# Fitting a nanobody to a CARDB domain protein

The target is a CARDB domain-containing protein from Thermaceae, possibly just one domain of it: MRILHVCTGVMLMATSGLALQSPYHLKVLSWSCQLSPRDAWVRGTVRNIGDRPLQDVRASARVLGRGLRVATNSAPIRARILRPGETASFSVRVPTYFDSKRRCELGFRNPALIQIASLIPDPR

The starting binder is this nanobody: EVQLVESGGGLVQPGRSLTLSCAASGFTLRFDSMGWYRQAPGKQRELVAAIMDDATYYADSVKGRFTISRDNAKNSIYLQMNSLRPEDTALYYCARSRFGSRSGLPVWGQGTQVTVSS

Backbone model:
Amino acid sequence: MRILHVCTGVMLMATSGLALQSPYHLKVLSWSCQLSPRDAWVRGTVRNIGDRPLQDVRASARVLGRGLRVATNSAPIRARILRPGETASFSVRVPTYFDSKRRCELGFRNPALIQIASLIPDPR
Amino acid sequence: EVQLVESGGGLVQPGRSLTLSCAASGFTLRFDSMGWYRQAPGKQRELVAAIMDDATYYADSVKGRFTISRDNAKNSIYLQMNSLRPEDTALYYCARSRFGSRSGLPVWGQGTQVTVSS
Repeated sequence: MRILHVCTGVMLMATSGLALQSPYHLKVLSWSCQLSPRDAWVRGTVRNIGDRPLQDVRASARVLGRGLRVATNSAPIRARILRPGETASFSVRVPTYFDSKRRCELGFRNPALIQIASLIPDPR
Repeated sequence: EVQLVESGGGLVQPGRSLTLSCAASGFTLRFDSMGWYRQAPGKQRELVAAIMDDATYYADSVKGRFTISRDNAKNSIYLQMNSLRPEDTALYYCARSRFGSRSGLPVWGQGTQVTVSS
């Protein structure tokens, strides 16, 4: 990020070697993508690792197929309000119109369509 | 390397229009969440408009006056600002929220100044 020189300075500032706050608000504990002939199911659990409650979070999933084919869907996580430290499950069904499924991608967004900064491991 | 470059800002009279542009390089805009933010002196940066796929979002203060759009061929987003008011005066930023691993960390442009005054 071109304007991120401020973040570098913050990381060097007088936190005195104490634990630094993560810029991420969510951490996915685990997730999987189960592919079938007519859809994919993206399921997992996510934790609020920030310091503010998050409302109306949606899990967004993308299924990538051959030839740049993409199918997407989203669903609410299973908590209307996810408070700091709390965990919620999510399950997103992505109907597909193609059978050459390659991989799945996961993200989280707020009602304003903004992706929420998230740590997302490789799927199981 | 991901970069965002804003342009189109300027000084205009109230009631006039401006179009802001944000050119992206180092990534494809399709499927990412992109937004316009603004920051007036002494205020916090606020979301003005966002676009993801074909869905759009607008802050209440700009609904009906501003329109966000995307041109995938030019890898750019735009903000059409109509009926400008003095309170729209701000530094306007384009930002991208990435989808996937370590998603959601914004990439910011340098900003373009919009000043609305007599």

The site combines target strands, which carry R62, V70 and R109, with a target loop running through A112, L113, I114 and Q115. The nanobody meets it mainly with its three binding loops, CDR1, CDR2 and CDR3. Numbering is sequential along each chain and follows no antibody scheme, and residues belong to the binder unless called the target's.

All structures and binding outcomes here come from computation, not measurement. Each step mutates the running best, which at first is the starting design.

## Around the target's L113 and Q115

Binder S33 in CDR1 hydrogen-bonds to the backbone of target L113, while Y57 in CDR2 lies against target A112 and L113. What happens when S33R and Y57N are made together?

Predicted affinity is far lower, and the variant has no reliable placement on the target. Arginine may be too large here, or asparagine a poor substitute for the ring, but this step cannot separate the two.

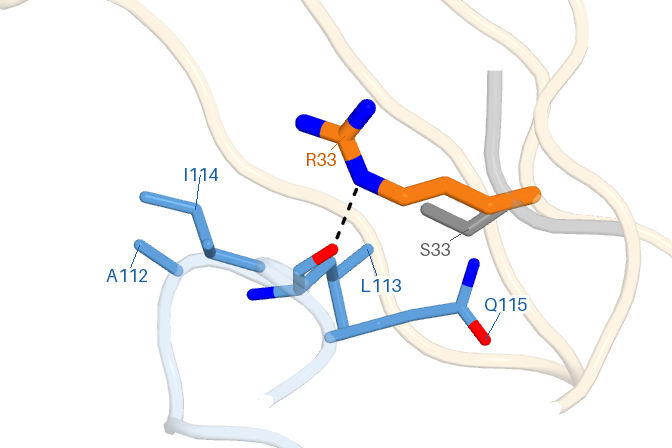
Close-up of S33R with target A112, L113, I114 and Q115, showing the old side chain in gray, the new one in orange and target residues in blue. These views use one predicted model apiece and draw its polar contacts as dashes; the text follows the consensus of the predictions, so the two can differ.

What about Y57T alone, which puts a small, branched side chain where the ring meets target A112 and L113?

This mutation is predicted to diminish binding. T57 still touches both residues, and binder S33 adds a contact with target Q115. Threonine probably covers less of the nonpolar patch than tyrosine does, even with the same partners.

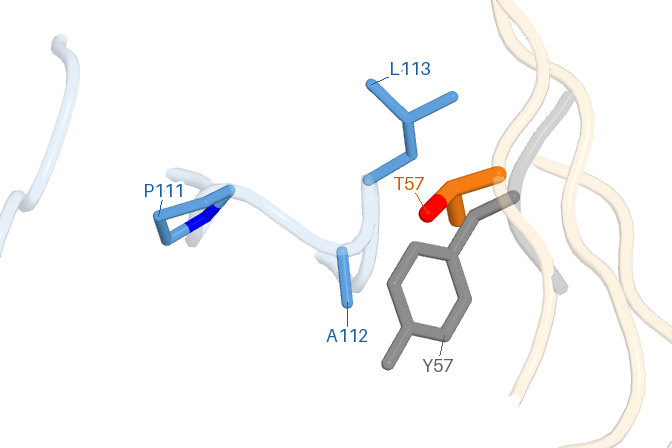
Y57T beside target P111, A112 and L113.

M52 in CDR2 rests on target R109 and L113, and R98 in CDR3 only grazes target Q115. How does the pair M52V and R98I fare?

It leaves predicted affinity far lower, with no dependable model of the complex. Valine may lack methionine's reach, or isoleucine may reshape CDR3; either mutation could be responsible.

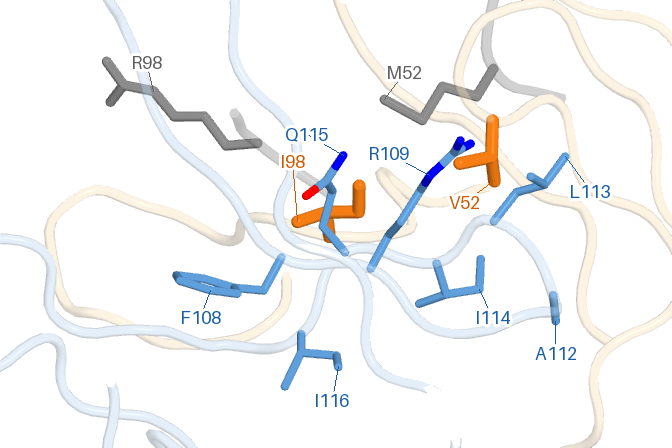
M52V and R98I, overlaid on the earlier design's pose, near target R109, L113 and Q115.

S103 in CDR3 forms a backbone-to-backbone hydrogen bond with target S118, and S33 has its bond to target L113. What if both serines become nonpolar, through S33M and S103A?

Together they are predicted to boost binding, and this variant becomes the running best. The nanobody shifts, with M33 lying against target L113 and Q115, and A103 only brushing the target. Binder R30 gains a hydrogen bond to the backbone of target L68, the F31 backbone gains one to target R62, and binder A50 meets target L113.

Meanwhile, M52 leaves target L113, R102 leaves target Y24, and L105 leaves target P23. The new arrangement apparently outweighs these losses and the two serine bonds, though neither mutation can take the credit from this step alone.

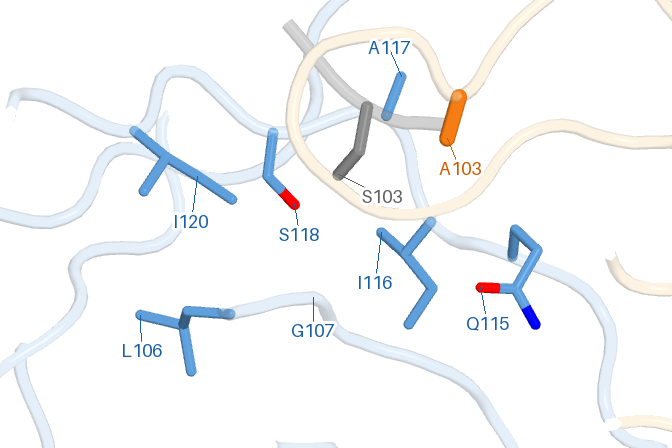
S103A with target Q115, I116, A117 and S118 among the surrounding residues.

Y57 still lies on target A112 and L113 in this design. How does Y57L, which offers them a purely nonpolar side chain, compare?

Predicted affinity is much lower, and no trustworthy bound arrangement emerges. Since threonine also fell short, the position seems to favor tyrosine's broad, flat shape, and being nonpolar appears not to be enough.

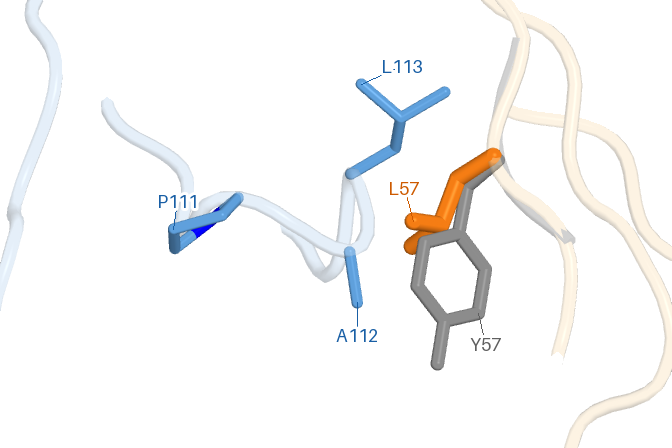
Y57L, placed on the earlier design's pose, with target P111, A112 and L113.

## CDR3 and its neighboring loops

G104 in CDR3 makes no lasting contact with the target. What does G104N do?

It is predicted to diminish binding sharply, and the complex cannot be modelled with confidence. Contacts do not explain this. Glycine allows unusually tight turns and close approaches, which CDR3 may need here.

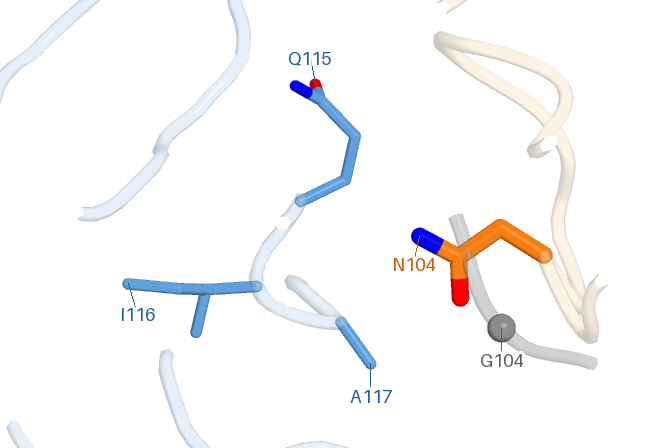
G104N, superimposed on the earlier design's pose, near target Q115, I116 and A117.

Back in CDR1, M33 presses against target L113 and Q115. What follows from M33T, which shortens the side chain and gives it a hydroxyl?

Predicted affinity is lower. T33 hydrogen-bonds to the backbone of target L113 and touches target L113 and I114, and the nanobody shifts. Among other changes, binder S97 gains a bond to the backbone of target Q115, but R30 loses its bond to target L68 and D53 loses a salt bridge with target R62. Methionine's length may support a better overall seating than a short polar side chain does.

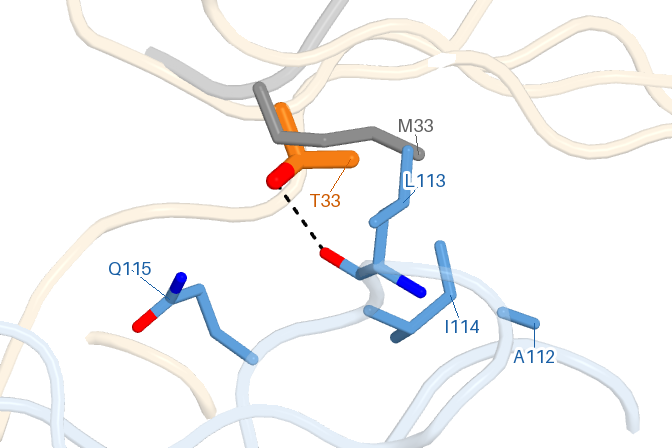
M33T against target A112, L113, I114 and Q115.

G100 in CDR3 lightly touches target L106, G107, S118 and I120. How does the interface respond to the long, charged side chain of G100K?

Binding is predicted to diminish greatly, and the variant finds no convincing position. With the glycine already close to the target, there is probably little room for lysine.

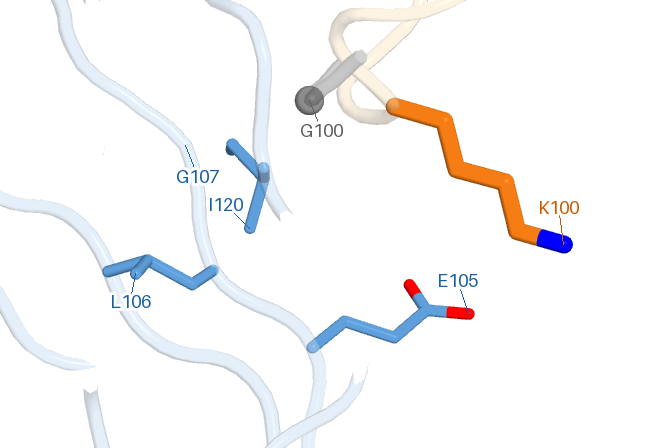
G100K with target E105, L106, G107 and I120.

D54 in CDR2 has no consistent partner on the target. What would you expect of D54H?

The result is lower predicted affinity, although H54 has no consistent partner either. The contacts offer no explanation. One possibility is that negative charge on CDR2 helps at a distance, given target R62 and R109.

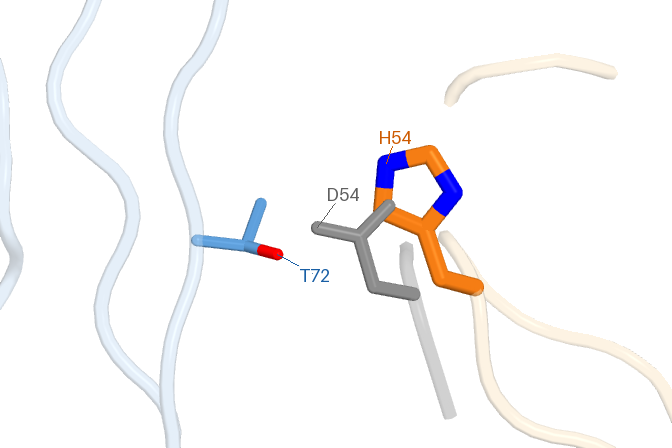
D54H shown with target T72.

M33 leans on target L113 and Q115, while A103 skims target Y24, Q115, I116 and A117. What happens when M33T is combined with A103S?

Predicted affinity is far lower. In a shifted pose, T33 bonds to the backbone of target L113, S103 regains its backbone bond with target S118, and D32 forms a salt bridge with target R62. However, binder R30, A50 and M52 lose their contacts with target L68, L113 and Q115, respectively. The drop is larger than for M33T alone, suggesting that alanine suits position 103 better, at least alongside T33. New hydrogen bonds need not make a better interface.

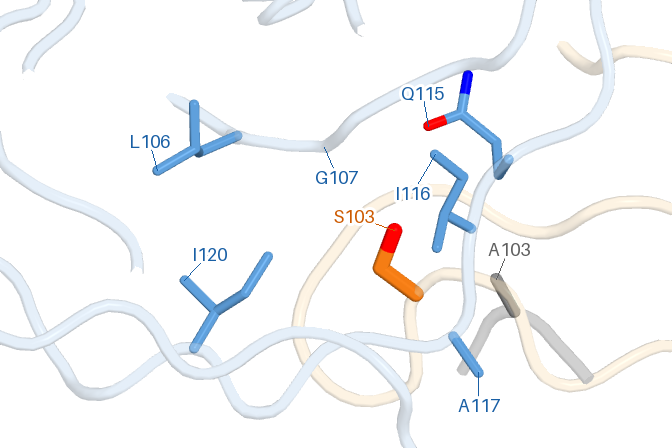
A103S near target L106, G107, Q115, I116, A117 and I120.

## The target's strands and the edges of the site

F31 in CDR1 lies on target V70, and its backbone hydrogen-bonds to target R62. What does the larger ring of F31W bring?

Predicted affinity is higher, and W31 joins M33 and A103 in the running best. Tryptophan keeps both interactions and also reaches target L64, so it probably covers more of the nonpolar surface on these strands.

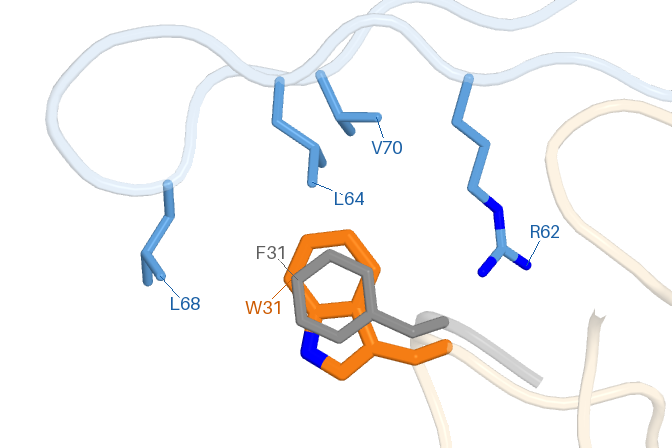
F31W with target R62, L64, L68 and V70.

In CDR3, S101 sits against target I120, while binder L105 has no stable target contact. How do S101F and L105I fare together?

The pair is predicted to diminish binding severely, leaving no reliable picture of the complex. Phenylalanine may crowd target I120, or isoleucine may disturb the loop, but neither is tested alone.

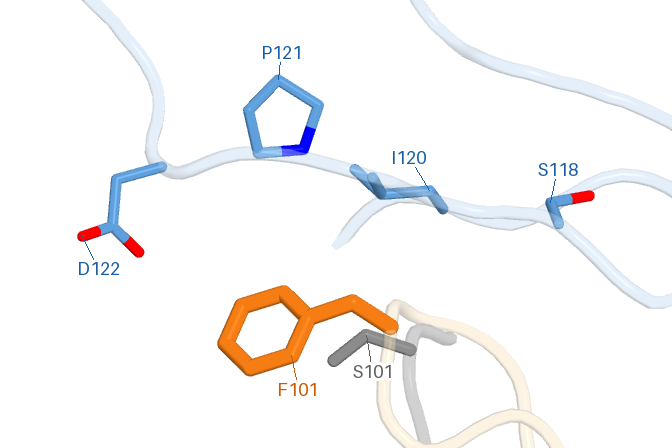
S101F beside target S118, I120, P121 and D122.

G104 still lacks a steady contact with the target. What does G104N do now that W31 is present?

Once again predicted affinity is far lower, with no credible placement. The same result in both backgrounds supports the idea that CDR3 itself depends on this glycine.

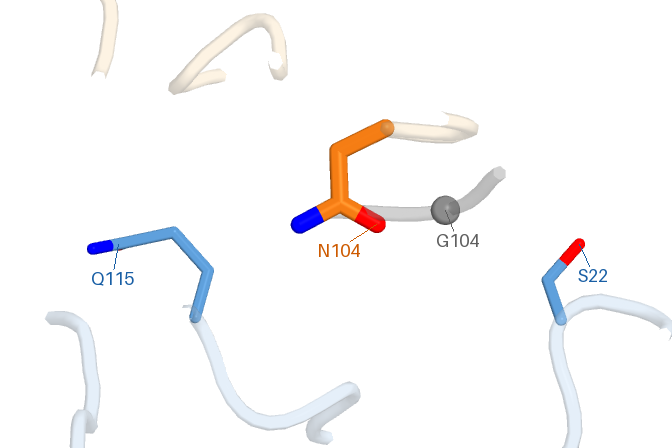
G104N, overlaid on the earlier design's pose, with target S22 and Q115.

T56 in CDR2 makes only glancing contact with target L113. What comes of enlarging it with T56W?

This step is predicted to diminish binding substantially. W56 still only grazes target L113, and binder R30 loses its hydrogen bond to target L68. The ring finds no new surface and may disturb the fit indirectly.

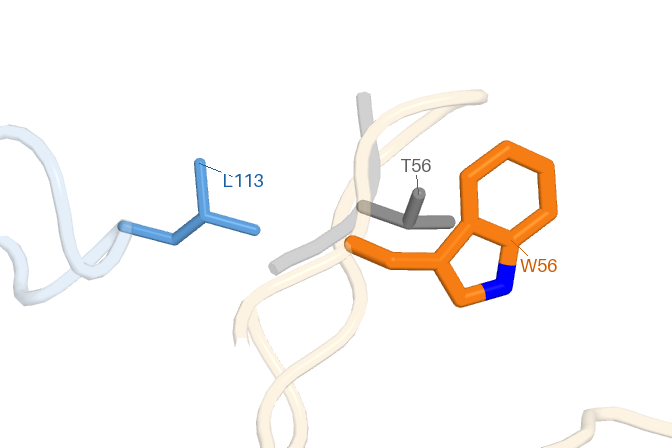
T56W next to target L113.

Its neighbor A55 rests on target L113. What happens when A55D places a negative charge there?

Predicted affinity is higher, and the mutation is carried forward. D55 keeps the contact with target L113 and adds a salt bridge with target R109, which is the likely source of the gain.

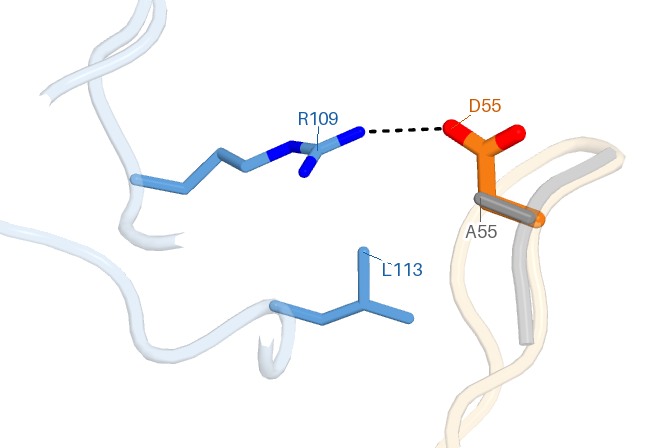
A55D with target R109 and L113.

## The interface as a whole

The overall best design carries F31W, S33M, A55D and S103A, and its predicted affinity is far higher than that of the start: EVQLVESGGGLVQPGRSLTLSCAASGFTLRWDMMGWYRQAPGKQRELVAAIMDDDTYYADSVKGRFTISRDNAKNSIYLQMNSLRPEDTALYYCARSRFGSRAGLPVWGQGTQVTVSS

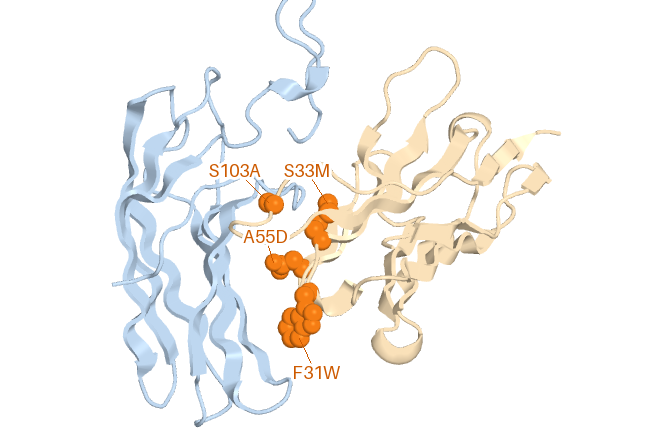
The whole final complex, with the target in pale blue, the binder in pale orange and side chains that differ from the start as orange spheres.

This complex is modelled with confidence. Binder M33, L47, A50, M52, Y57 and S97 gather around the target loop from A112 to Q115. Binder F99 lies across the target strands, S101 meets target I120, and R30 bonds to the backbone of target L68. W31 keeps its interactions with target R62 and V70, although the contact with target L64 does not appear in this model, making that explanation less certain.

For this target, the predictions favor large nonpolar or aromatic side chains at specific places: methionine at 33 and tyrosine at 57 against target L113, and tryptophan at 31 over target V70. They also favor an acidic CDR2, with D53 paired to target R62, D55 paired to target R109, and D54 retained. In CDR3 they favor small residues, namely glycine at 100 and 104 and probably alanine at 103. They weigh against replacing the ring at 57, adding bulk at 56 or at those glycines, and giving up methionine's packing at 33 for a hydrogen bond.